Mutating a minibinder against the Carboxydothermus stage 0 sporulation protein A homolog

The starting binder covered a mostly helical surface on the stage 0 sporulation protein A homolog from Carboxydothermus. It lay along a helix near the target's N-terminus and reached across to the beginning of a helix much later in the chain. All structures and binding effects described here were computed, and none was measured in a laboratory.

Target sequence: MQVLVADDQPGIRMLLKIILEQMGFGVHEAKNGQEAVEKALNIRPGLIIMDMRMPYKSGDEAIAEIHSFLPQTDFIVMTAYTAPEVLERIDRKKVFEVVAKPFDVEEFKMILNKYLKEKFPWKYSFV

Starting binder, 63 residues: PSKEEQLRMLIQEVARIVNAMDTASEEEKREYLSRLRDIATFIEEELGNKQVADNIFDFLATQ

Folding the sequences together gives this model.
Amino acid sequence: MQVLVADDQPGIRMLLKIILEQMGFGVHEAKNGQEAVEKALNIRPGLIIMDMRMPYKSGDEAIAEIHSFLPQTDFIVMTAYTAPEVLERIDRKKVFEVVAKPFDVEEFKMILNKYLKEKFPWKYSFV
Amino acid sequence: PSKEEQLRMLIQEVARIVNAMDTASEEEKREYLSRLRDIATFIEEELGNKQVADNIFDFLATQ
Repeated sequence: MQVLVADDQPGIRMLLKIILEQMGFGVHEAKNGQEAVEKALNIRPGLIIMDMRMPYKSGDEAIAEIHSFLPQTDFIVMTAYTAPEVLERIDRKKVFEVVAKPFDVEEFKMILNKYLKEKFPWKYSFV
Repeated sequence: PSKEEQLRMLIQEVARIVNAMDTASEEEKREYLSRLRDIATFIEEELGNKQVADNIFDFLATQ
């Protein structure tokens, strides 16, 4: 499965790429929301891991745009901001999970395993 | 700690270093690059994980 990682922090992109590749995903990167939209159009990923705060185009704006042409793409959202007004902007019909930053490798792996078990229950067991 | 625990700790450290380099002085960047090379070498040679080490070496080649 192809995954797009959209985050303006290069260390976060590198961390997620390493984890995802170890789990067997094909990984693509975007450093801002506009690049995420452009790459999603070309790659048509099954899952996008999206930072909510990026320069030029925010994560919520990018999600809305991508959903308009990829209605079946799933999102996992990352945010350092858990204030109610930020969380209210997240459309939970499109977003599988919201992940607080900072997170560690084990927390992220657990979230990915949950996603795979729910999306492909006949296929995935990660224990 | 196990090899898997060491790997987990080191890739989190790599992520912190890479983010810190984004706003670092040129002198600080040189120190960070040296540390990343040491980490990548350890991951490859002592932990036997060439795939992860190569991700770090590829990053270093772009700096």

The covered surface ran from the target's Gln9, Pro10 and Gly11, past the hydrophobic Met14, Leu15 and Ile18, to the polar Glu21 and Gln22, with Asp104, Val105 and Glu106 alongside. The binder met it with helices 1 and 3. At each step a script made one mutation in the parent, meaning the best design up to that point.

Step 1. After Asn55→Gln, the binder was predicted to bind as before. Asn55, on binder helix 3, had rested against the target's Ile18 and hydrogen-bonded to its Glu21. Glutamine kept both interactions and added some packing against Glu21. The two amides differ by one methylene and seemed to do the same job, so the parent kept Asn55.

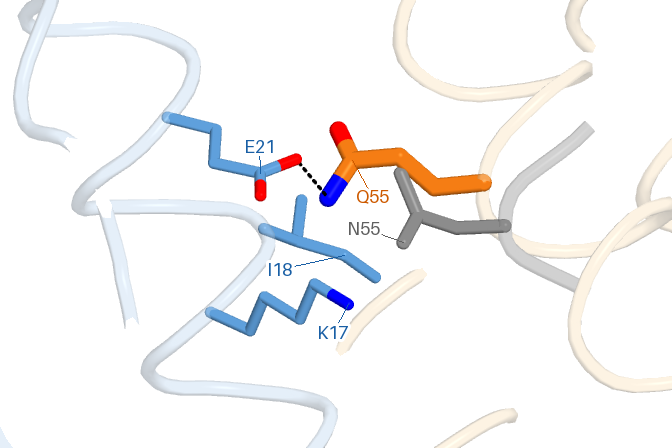
Asn55→Gln near the target's Lys17, Ile18 and Glu21, with the old side chain in gray, the new one in orange and target residues in blue. Throughout, dashed lines are the polar contacts of just the one model drawn; the text counts only contacts that most of the models share.

Step 2. Under Leu7→Met, the modelled interface became neither stronger nor weaker. Leu7, on binder helix 1, had only grazed the target's Gln22, and the more flexible methionine found no lasting contact at all. There had probably been little to lose. Leu7 stayed.

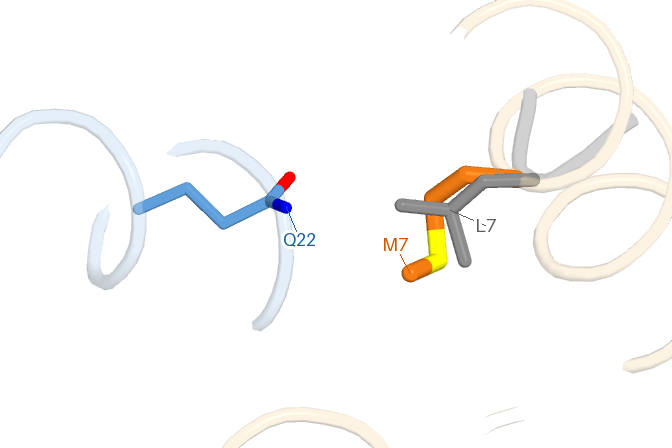
Leu7→Met beside the target's Gln22.

Step 3. After Ile11→Trp, the binder showed a loss in predicted affinity relative to the parent. Ile11, on helix 1, had nestled among the target's Leu15, Ile18 and Val105. With tryptophan, the binder could not be placed reliably on the target. The indole suited the greasy character of this site but was presumably too large for it. The mutation was dropped.

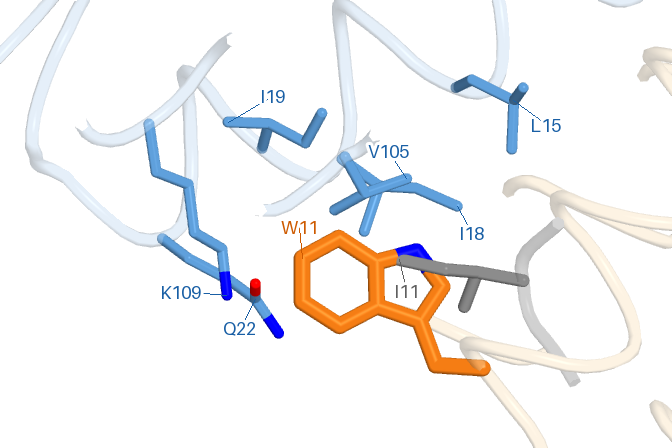
Ile11→Trp among the target's Leu15, Ile18, Ile19, Gln22, Val105 and Lys109.

Step 4. Tried Arg8→Lys; binding to the target held steady, per model. Arg8, on helix 1, had lain against the target's Val105 and Glu106. Lysine lost Val105 and formed a salt bridge with Glu106, but it also brought its positive charge near the target's Lys109. These effects may have offset one another, or may each have been small. Arg8 remained.

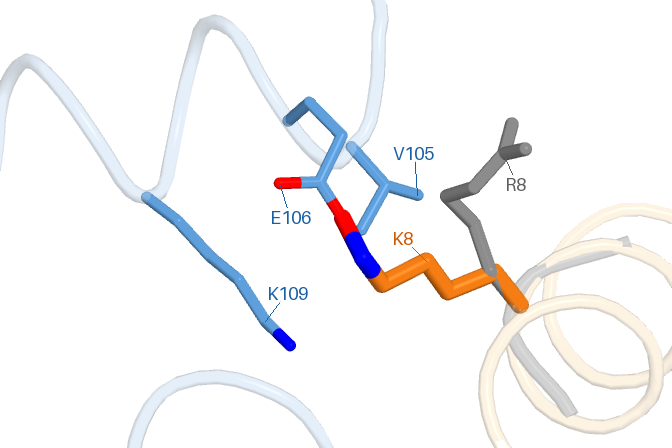
Arg8→Lys with the target's Val105, Glu106 and Lys109.

Step 5. Put simply, Phe59→Tyr was expected to leave the binder sticking to the target just as before. Either ring, projecting from helix 3, leaned on the target's Met14, a common pairing of aromatic and sulfur-containing side chains. The added hydroxyl picked up no hydrogen bond to the target, and Phe59 was retained.

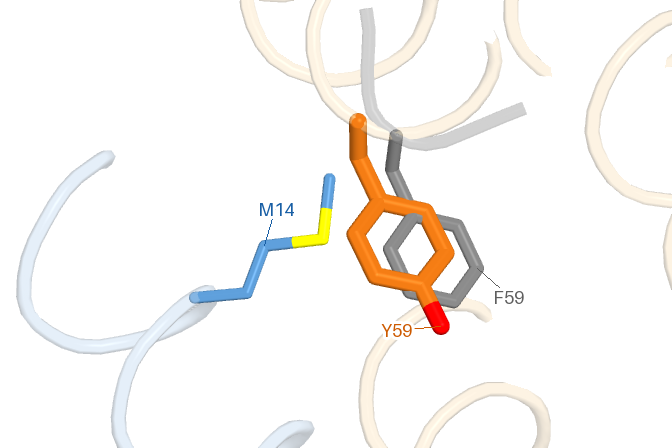
Phe59→Tyr against the target's Met14.

Step 6. After Ile56→Tyr, the binder was expected to bind more loosely. Ile56, also on helix 3, had touched the target's Met14, and the tyrosine variant gave no dependable model of the complex. Although tyrosine had been accepted at position 59, here its long ring and polar tip may have been hard to fit where a compact aliphatic group had been. The parent was unchanged.

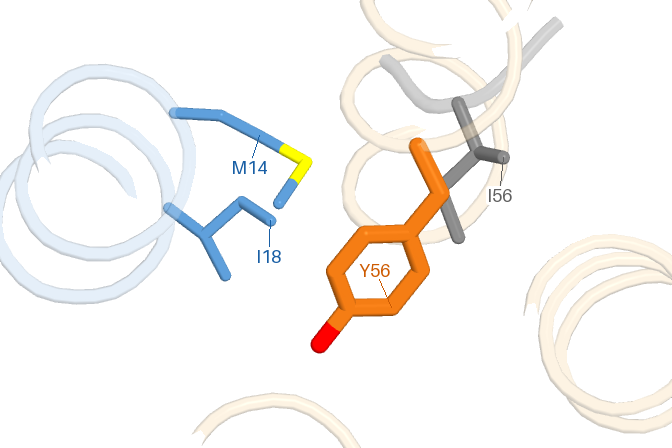
Ile56→Tyr near the target's Met14 and Ile18.

Step 7. Under Ala15→Thr, the predicted interface became much weaker. Ala15, on helix 1, had sat against the target's Gly11, where the absence of a side chain lets another helix come very close. The threonine variant had no clear bound position. Its branched, partly polar side chain probably needed more room than this close approach allowed. Ala15 was kept.

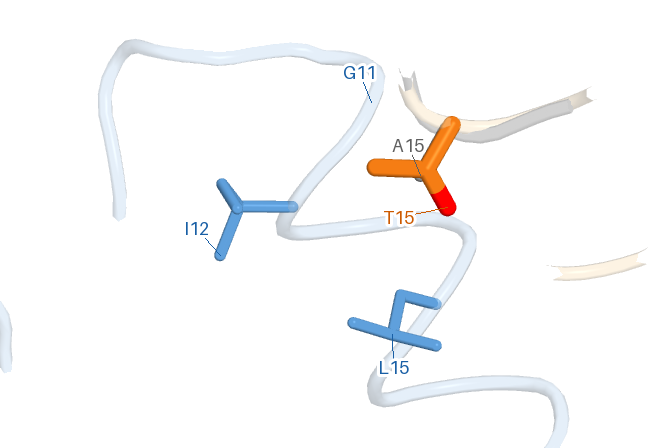
Ala15→Thr facing the target's Gly11, Ile12 and Leu15.

Step 8. After Val14→Ala, the binder showed parity with the parent in computed affinity. Val14, on helix 1, had pressed on the target's Met14, which alanine hardly reached. Elsewhere in the binder, Phe59 lost its contact with Met14 while Val18 gained one. That repacking may have made up for the smaller side chain. The mutation was not adopted.

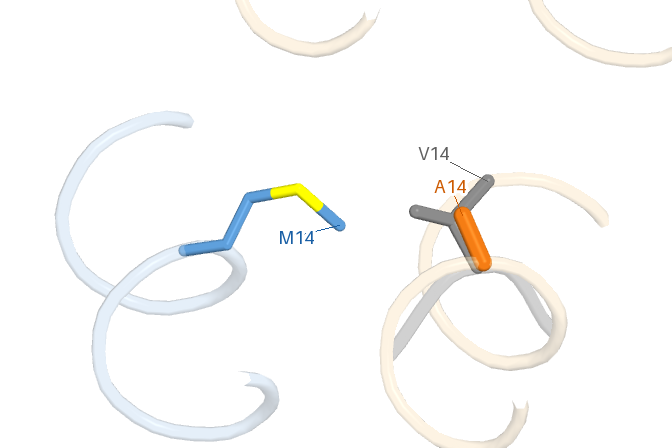
Val14→Ala beside the target's Met14.

Step 9. Tried Arg8→Phe; modelled binding to the target stayed level. The ring kept arginine's contact with the target's Val105 and traded Glu106 for Ile19 and Lys109. Meanwhile the binder's Val14 and Ile56 came away from the target's Met14, and Val18 moved onto it. Together with the lysine result, this suggested that position 8 needed no particular charge. Arg8 again stayed.

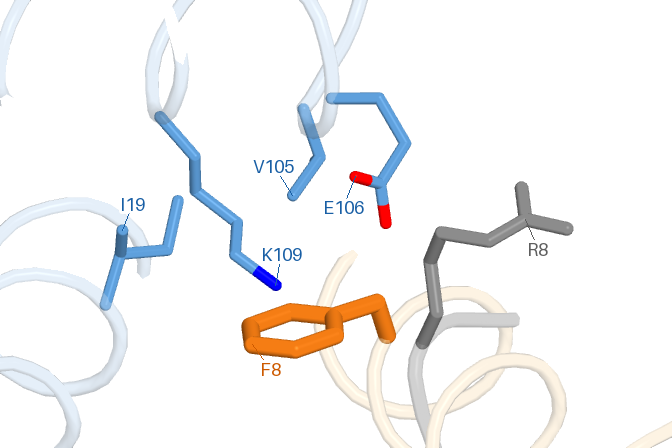
Arg8→Phe with the target's Ile19, Val105, Glu106 and Lys109.

Step 10. In short, Ile11→Leu left the binder's predicted grip on the target as it was. Leucine held on to the target's Leu15 and Ile18 but no longer reached Val105. Set beside the tryptophan result, this implied that the site accepted a different shape as long as the side chain stayed aliphatic and of similar size. The parent kept Ile11.

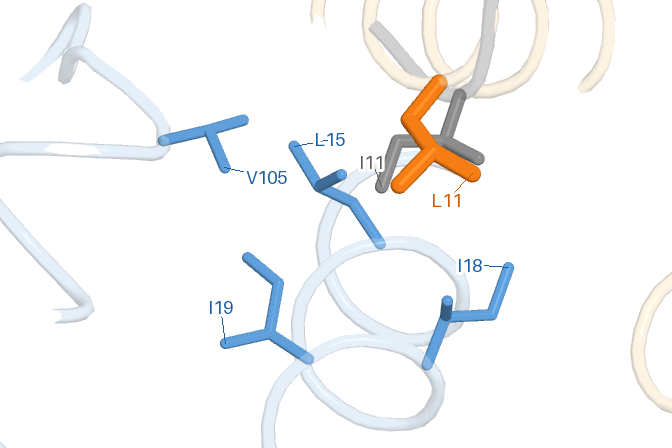
Ile11→Leu among the target's Leu15, Ile18, Ile19 and Val105.

Step 11. After Gln12→Val, the binder was predicted to bind tighter. Gln12, on helix 1, had lain against the target's Asp104 and Val105, whereas valine only brushed Leu15 and Val105. Such light contacts did not readily explain the gain. One possibility was that it helped to remove a polar amide that had no hydrogen bond to the target and sat beside hydrophobic surface. The Val12 design became the parent.

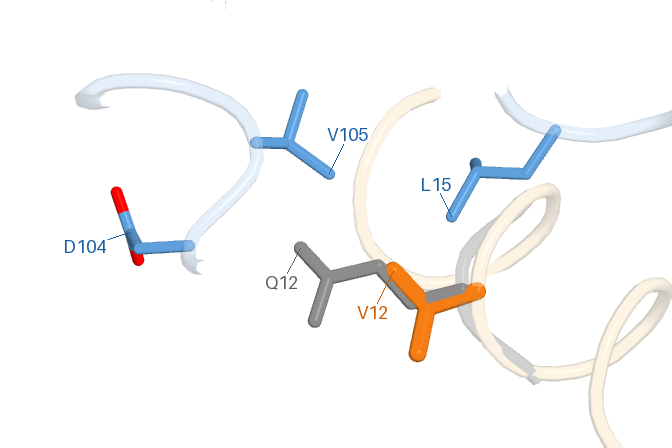
Gln12→Val near the target's Leu15, Asp104 and Val105.

Step 12. Under Val12→Trp, the computed interface was about as strong as the new parent's. In place of valine's glancing contacts, the indole settled against the target's Ile12, Leu15 and Phe103. The fuller packing brought no clear benefit, consistent with the idea that losing glutamine had mattered more than the size of its hydrophobic replacement. Val12 was carried on.

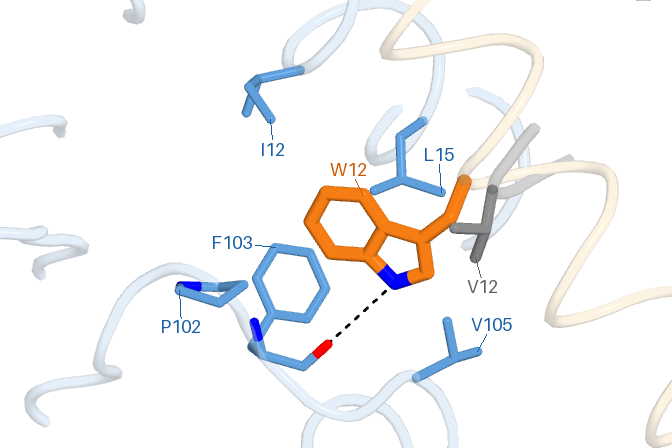
Val12→Trp with the target's Ile12, Leu15, Pro102, Phe103 and Val105.

Step 13. After Val52→Leu, the binder showed a large loss in predicted affinity relative to the parent. Val52, on helix 3, had fitted against the target's Ile18 and Gln22. With leucine, no trustworthy bound arrangement emerged. Leucine is just as suited to a hydrophobic neighbor but reaches farther from the backbone, so it may have pushed helix 3 off a snug seat. The mutation was discarded.

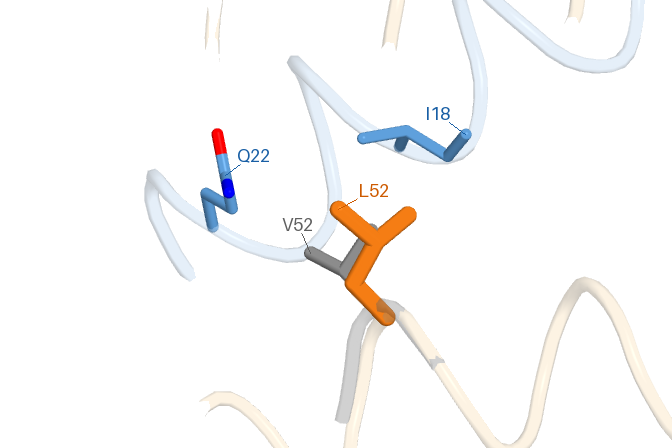
Val52→Leu against the target's Ile18 and Gln22.

Step 14. Tried Ala15→Gly; binding to the target dropped, per model. In this parent, the Ala15 methyl touched both Gly11 and Leu15 of the target. Glycine lost Leu15 and scarcely met Gly11, although the binder's Asn19 gained packing there. Glycine probably left a gap and may also have destabilized helix 1. With threonine disfavored too, a methyl group looked like the size that fitted, and Ala15 stayed.

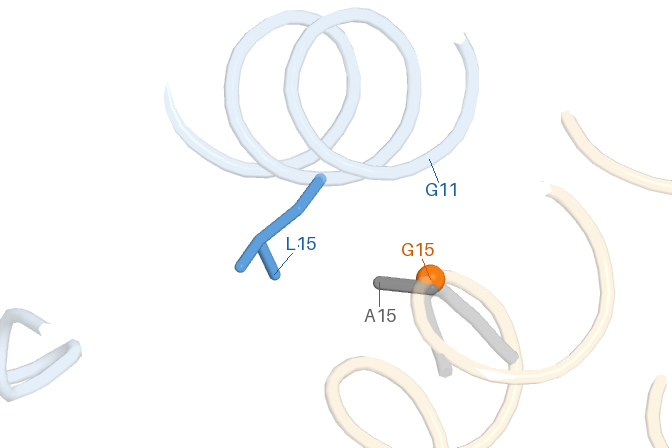
Ala15→Gly facing the target's Gly11 and Leu15.

Step 15. Put simply, Leu7→Phe was predicted to make the binder stick to the target more tightly. Where leucine had just skimmed the target's Gln22, phenylalanine lay firmly against it, though the binder's Asn55 lost its contact with the target's Ile18. A broad, rigid ring can cover a glutamine side chain, which may be why it helped where flexible methionine had not. Phe7 joined Val12 in the parent.

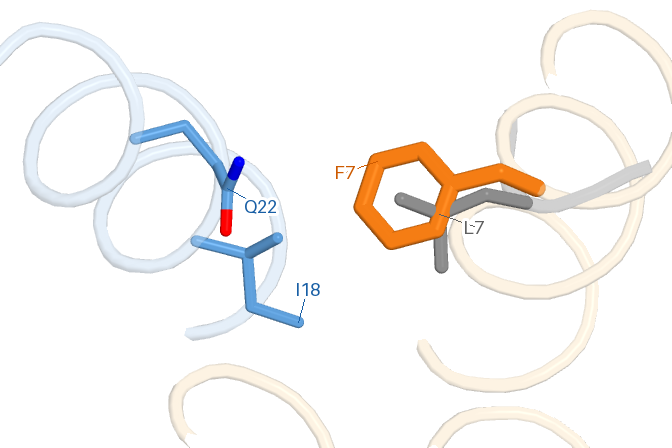
Leu7→Phe near the target's Ile18 and Gln22.

Step 16. After Glu4→Asp, the binder was expected to bind much as it had. Glu4, early in helix 1, had held its negative charge near the target's Glu106. The shorter aspartate withdrew from that pairing and made no persistent contact with the target. Any repulsion had apparently been mild, perhaps screened by water, and Glu4 was left in place.

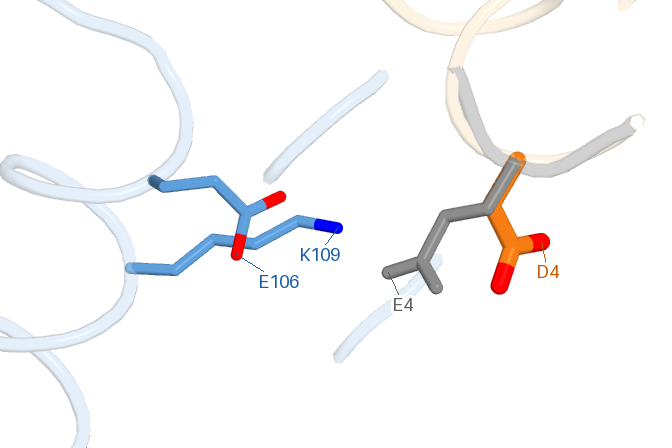
Glu4→Asp near the target's Glu106 and Lys109.

Step 17. Under Val14→Arg, the modelled interface became far weaker. Valine had contacted the target's Met14, and with arginine the binder's placement became uncertain. Since alanine had been tolerated, losing valine was unlikely to be the main problem. More plausibly, a long, charged side chain could not be housed against the target's hydrophobic Met14, Leu15 and Ile18. The parent kept Val14.

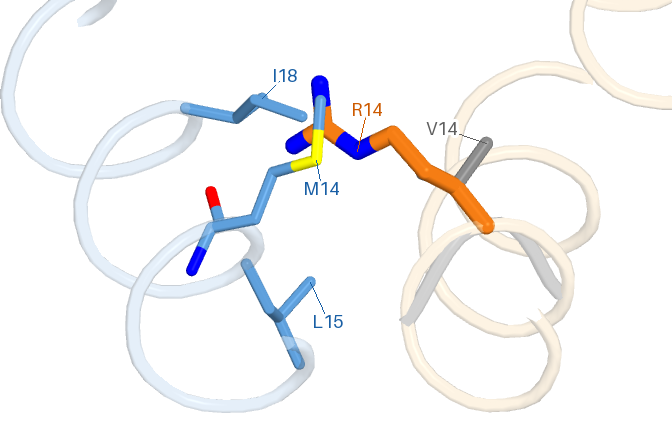
Val14→Arg, with the variant laid onto the earlier design's pose, beside the target's Met14, Leu15 and Ile18.

Step 18. After Asn19→Phe, the binder showed a large gain in predicted affinity over the parent. Asn19, on helix 1, had hydrogen-bonded to the target's Gln9 and to the backbone of Gly11. Phenylalanine gave up those bonds and tucked against the target's Ile12 and Leu15 and the loop of Lys101, Pro102 and Phe103. Other contacts shifted too: the binder's Val18 reached the target's Ile12, Gln51 hydrogen-bonded to Glu21, and Asn55 met Lys17. The binder's Glu4 moved away from Glu106, while Arg8 lost its packing on Val105 and the salt bridge it had made with Glu106 in this parent. Burying a ring in that largely nonpolar hollow probably outweighed the lost polar bonds, though the rearrangement may have contributed. Phe19 was carried forward.

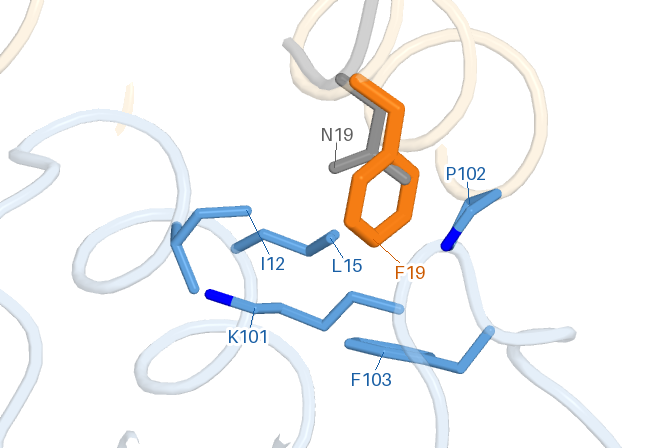
Asn19→Phe, with the old binder laid onto the new pose, among the target's Ile12, Leu15, Lys101, Pro102 and Phe103.

Step 19. Tried Arg8→Glu; computed binding to the target held steady. Arginine had still been resting on the target's Glu106, and glutamate put a like charge next to it. That even a charge reversal made little difference, after lysine and phenylalanine had done the same, suggested that position 8 contributed little. Arg8 was retained.

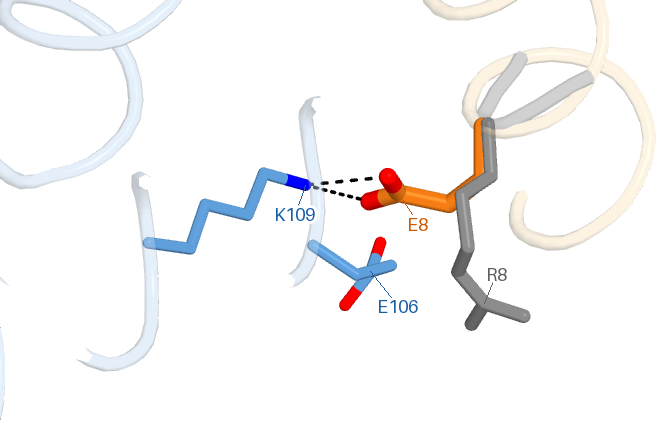
Arg8→Glu near the target's Glu106 and Lys109.

The best design overall was the one from step 18, carrying Leu7→Phe, Gln12→Val and Asn19→Phe. It was predicted to bind far better than the starting binder, and its interface was modelled with confidence.

Final binder: PSKEEQFRMLIVEVARIVFAMDTASEEEKREYLSRLRDIATFIEEELGNKQVADNIFDFLATQ

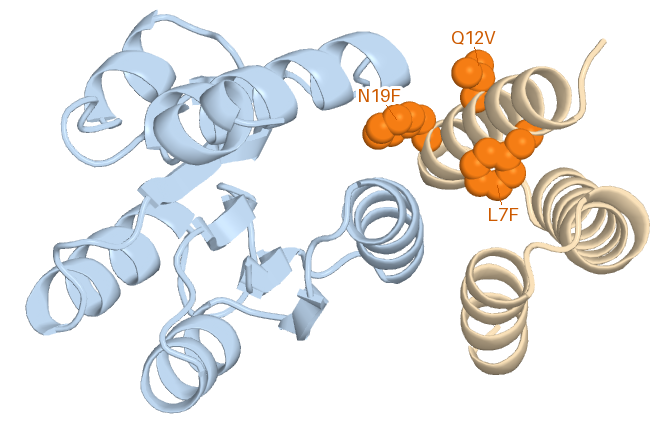
The whole final complex, with the target in pale blue, the binder in pale orange and the side chains that differ from the start as orange spheres.

For this target, the predictions favored a closely fitted hydrophobic center with an aromatic ring toward each end. Phenylalanine at binder position 19, set between the target's Ile12, Leu15 and the Lys101 to Phe103 loop, gave the largest gain, and phenylalanine at position 7 helped, probably by covering the target's Gln22. Position 12 did better with a hydrophobic residue, small or large, than with glutamine, although Val12 made no firm target contact in the final model.

In the center, along the target's Gly11, Met14, Leu15 and Ile18, the predictions favored compact side chains: alanine at binder position 15, valine at 52, isoleucine at 56, isoleucine or leucine at 11, and valine or alanine at 14. Position 59 accepted either phenylalanine or tyrosine against Met14. At the polar edge, the binder's Gln51 and Asn55 hydrogen-bonded to the target's Glu21, and Asn49 to its Gln22, though of these only position 55 was varied. The mutations at positions 4 and 8, near the target's Glu106, made little difference. What the predictions disfavored was extra bulk at positions 11, 15, 52 and 56, a long charged residue at 14, and removal of the methyl group at 15.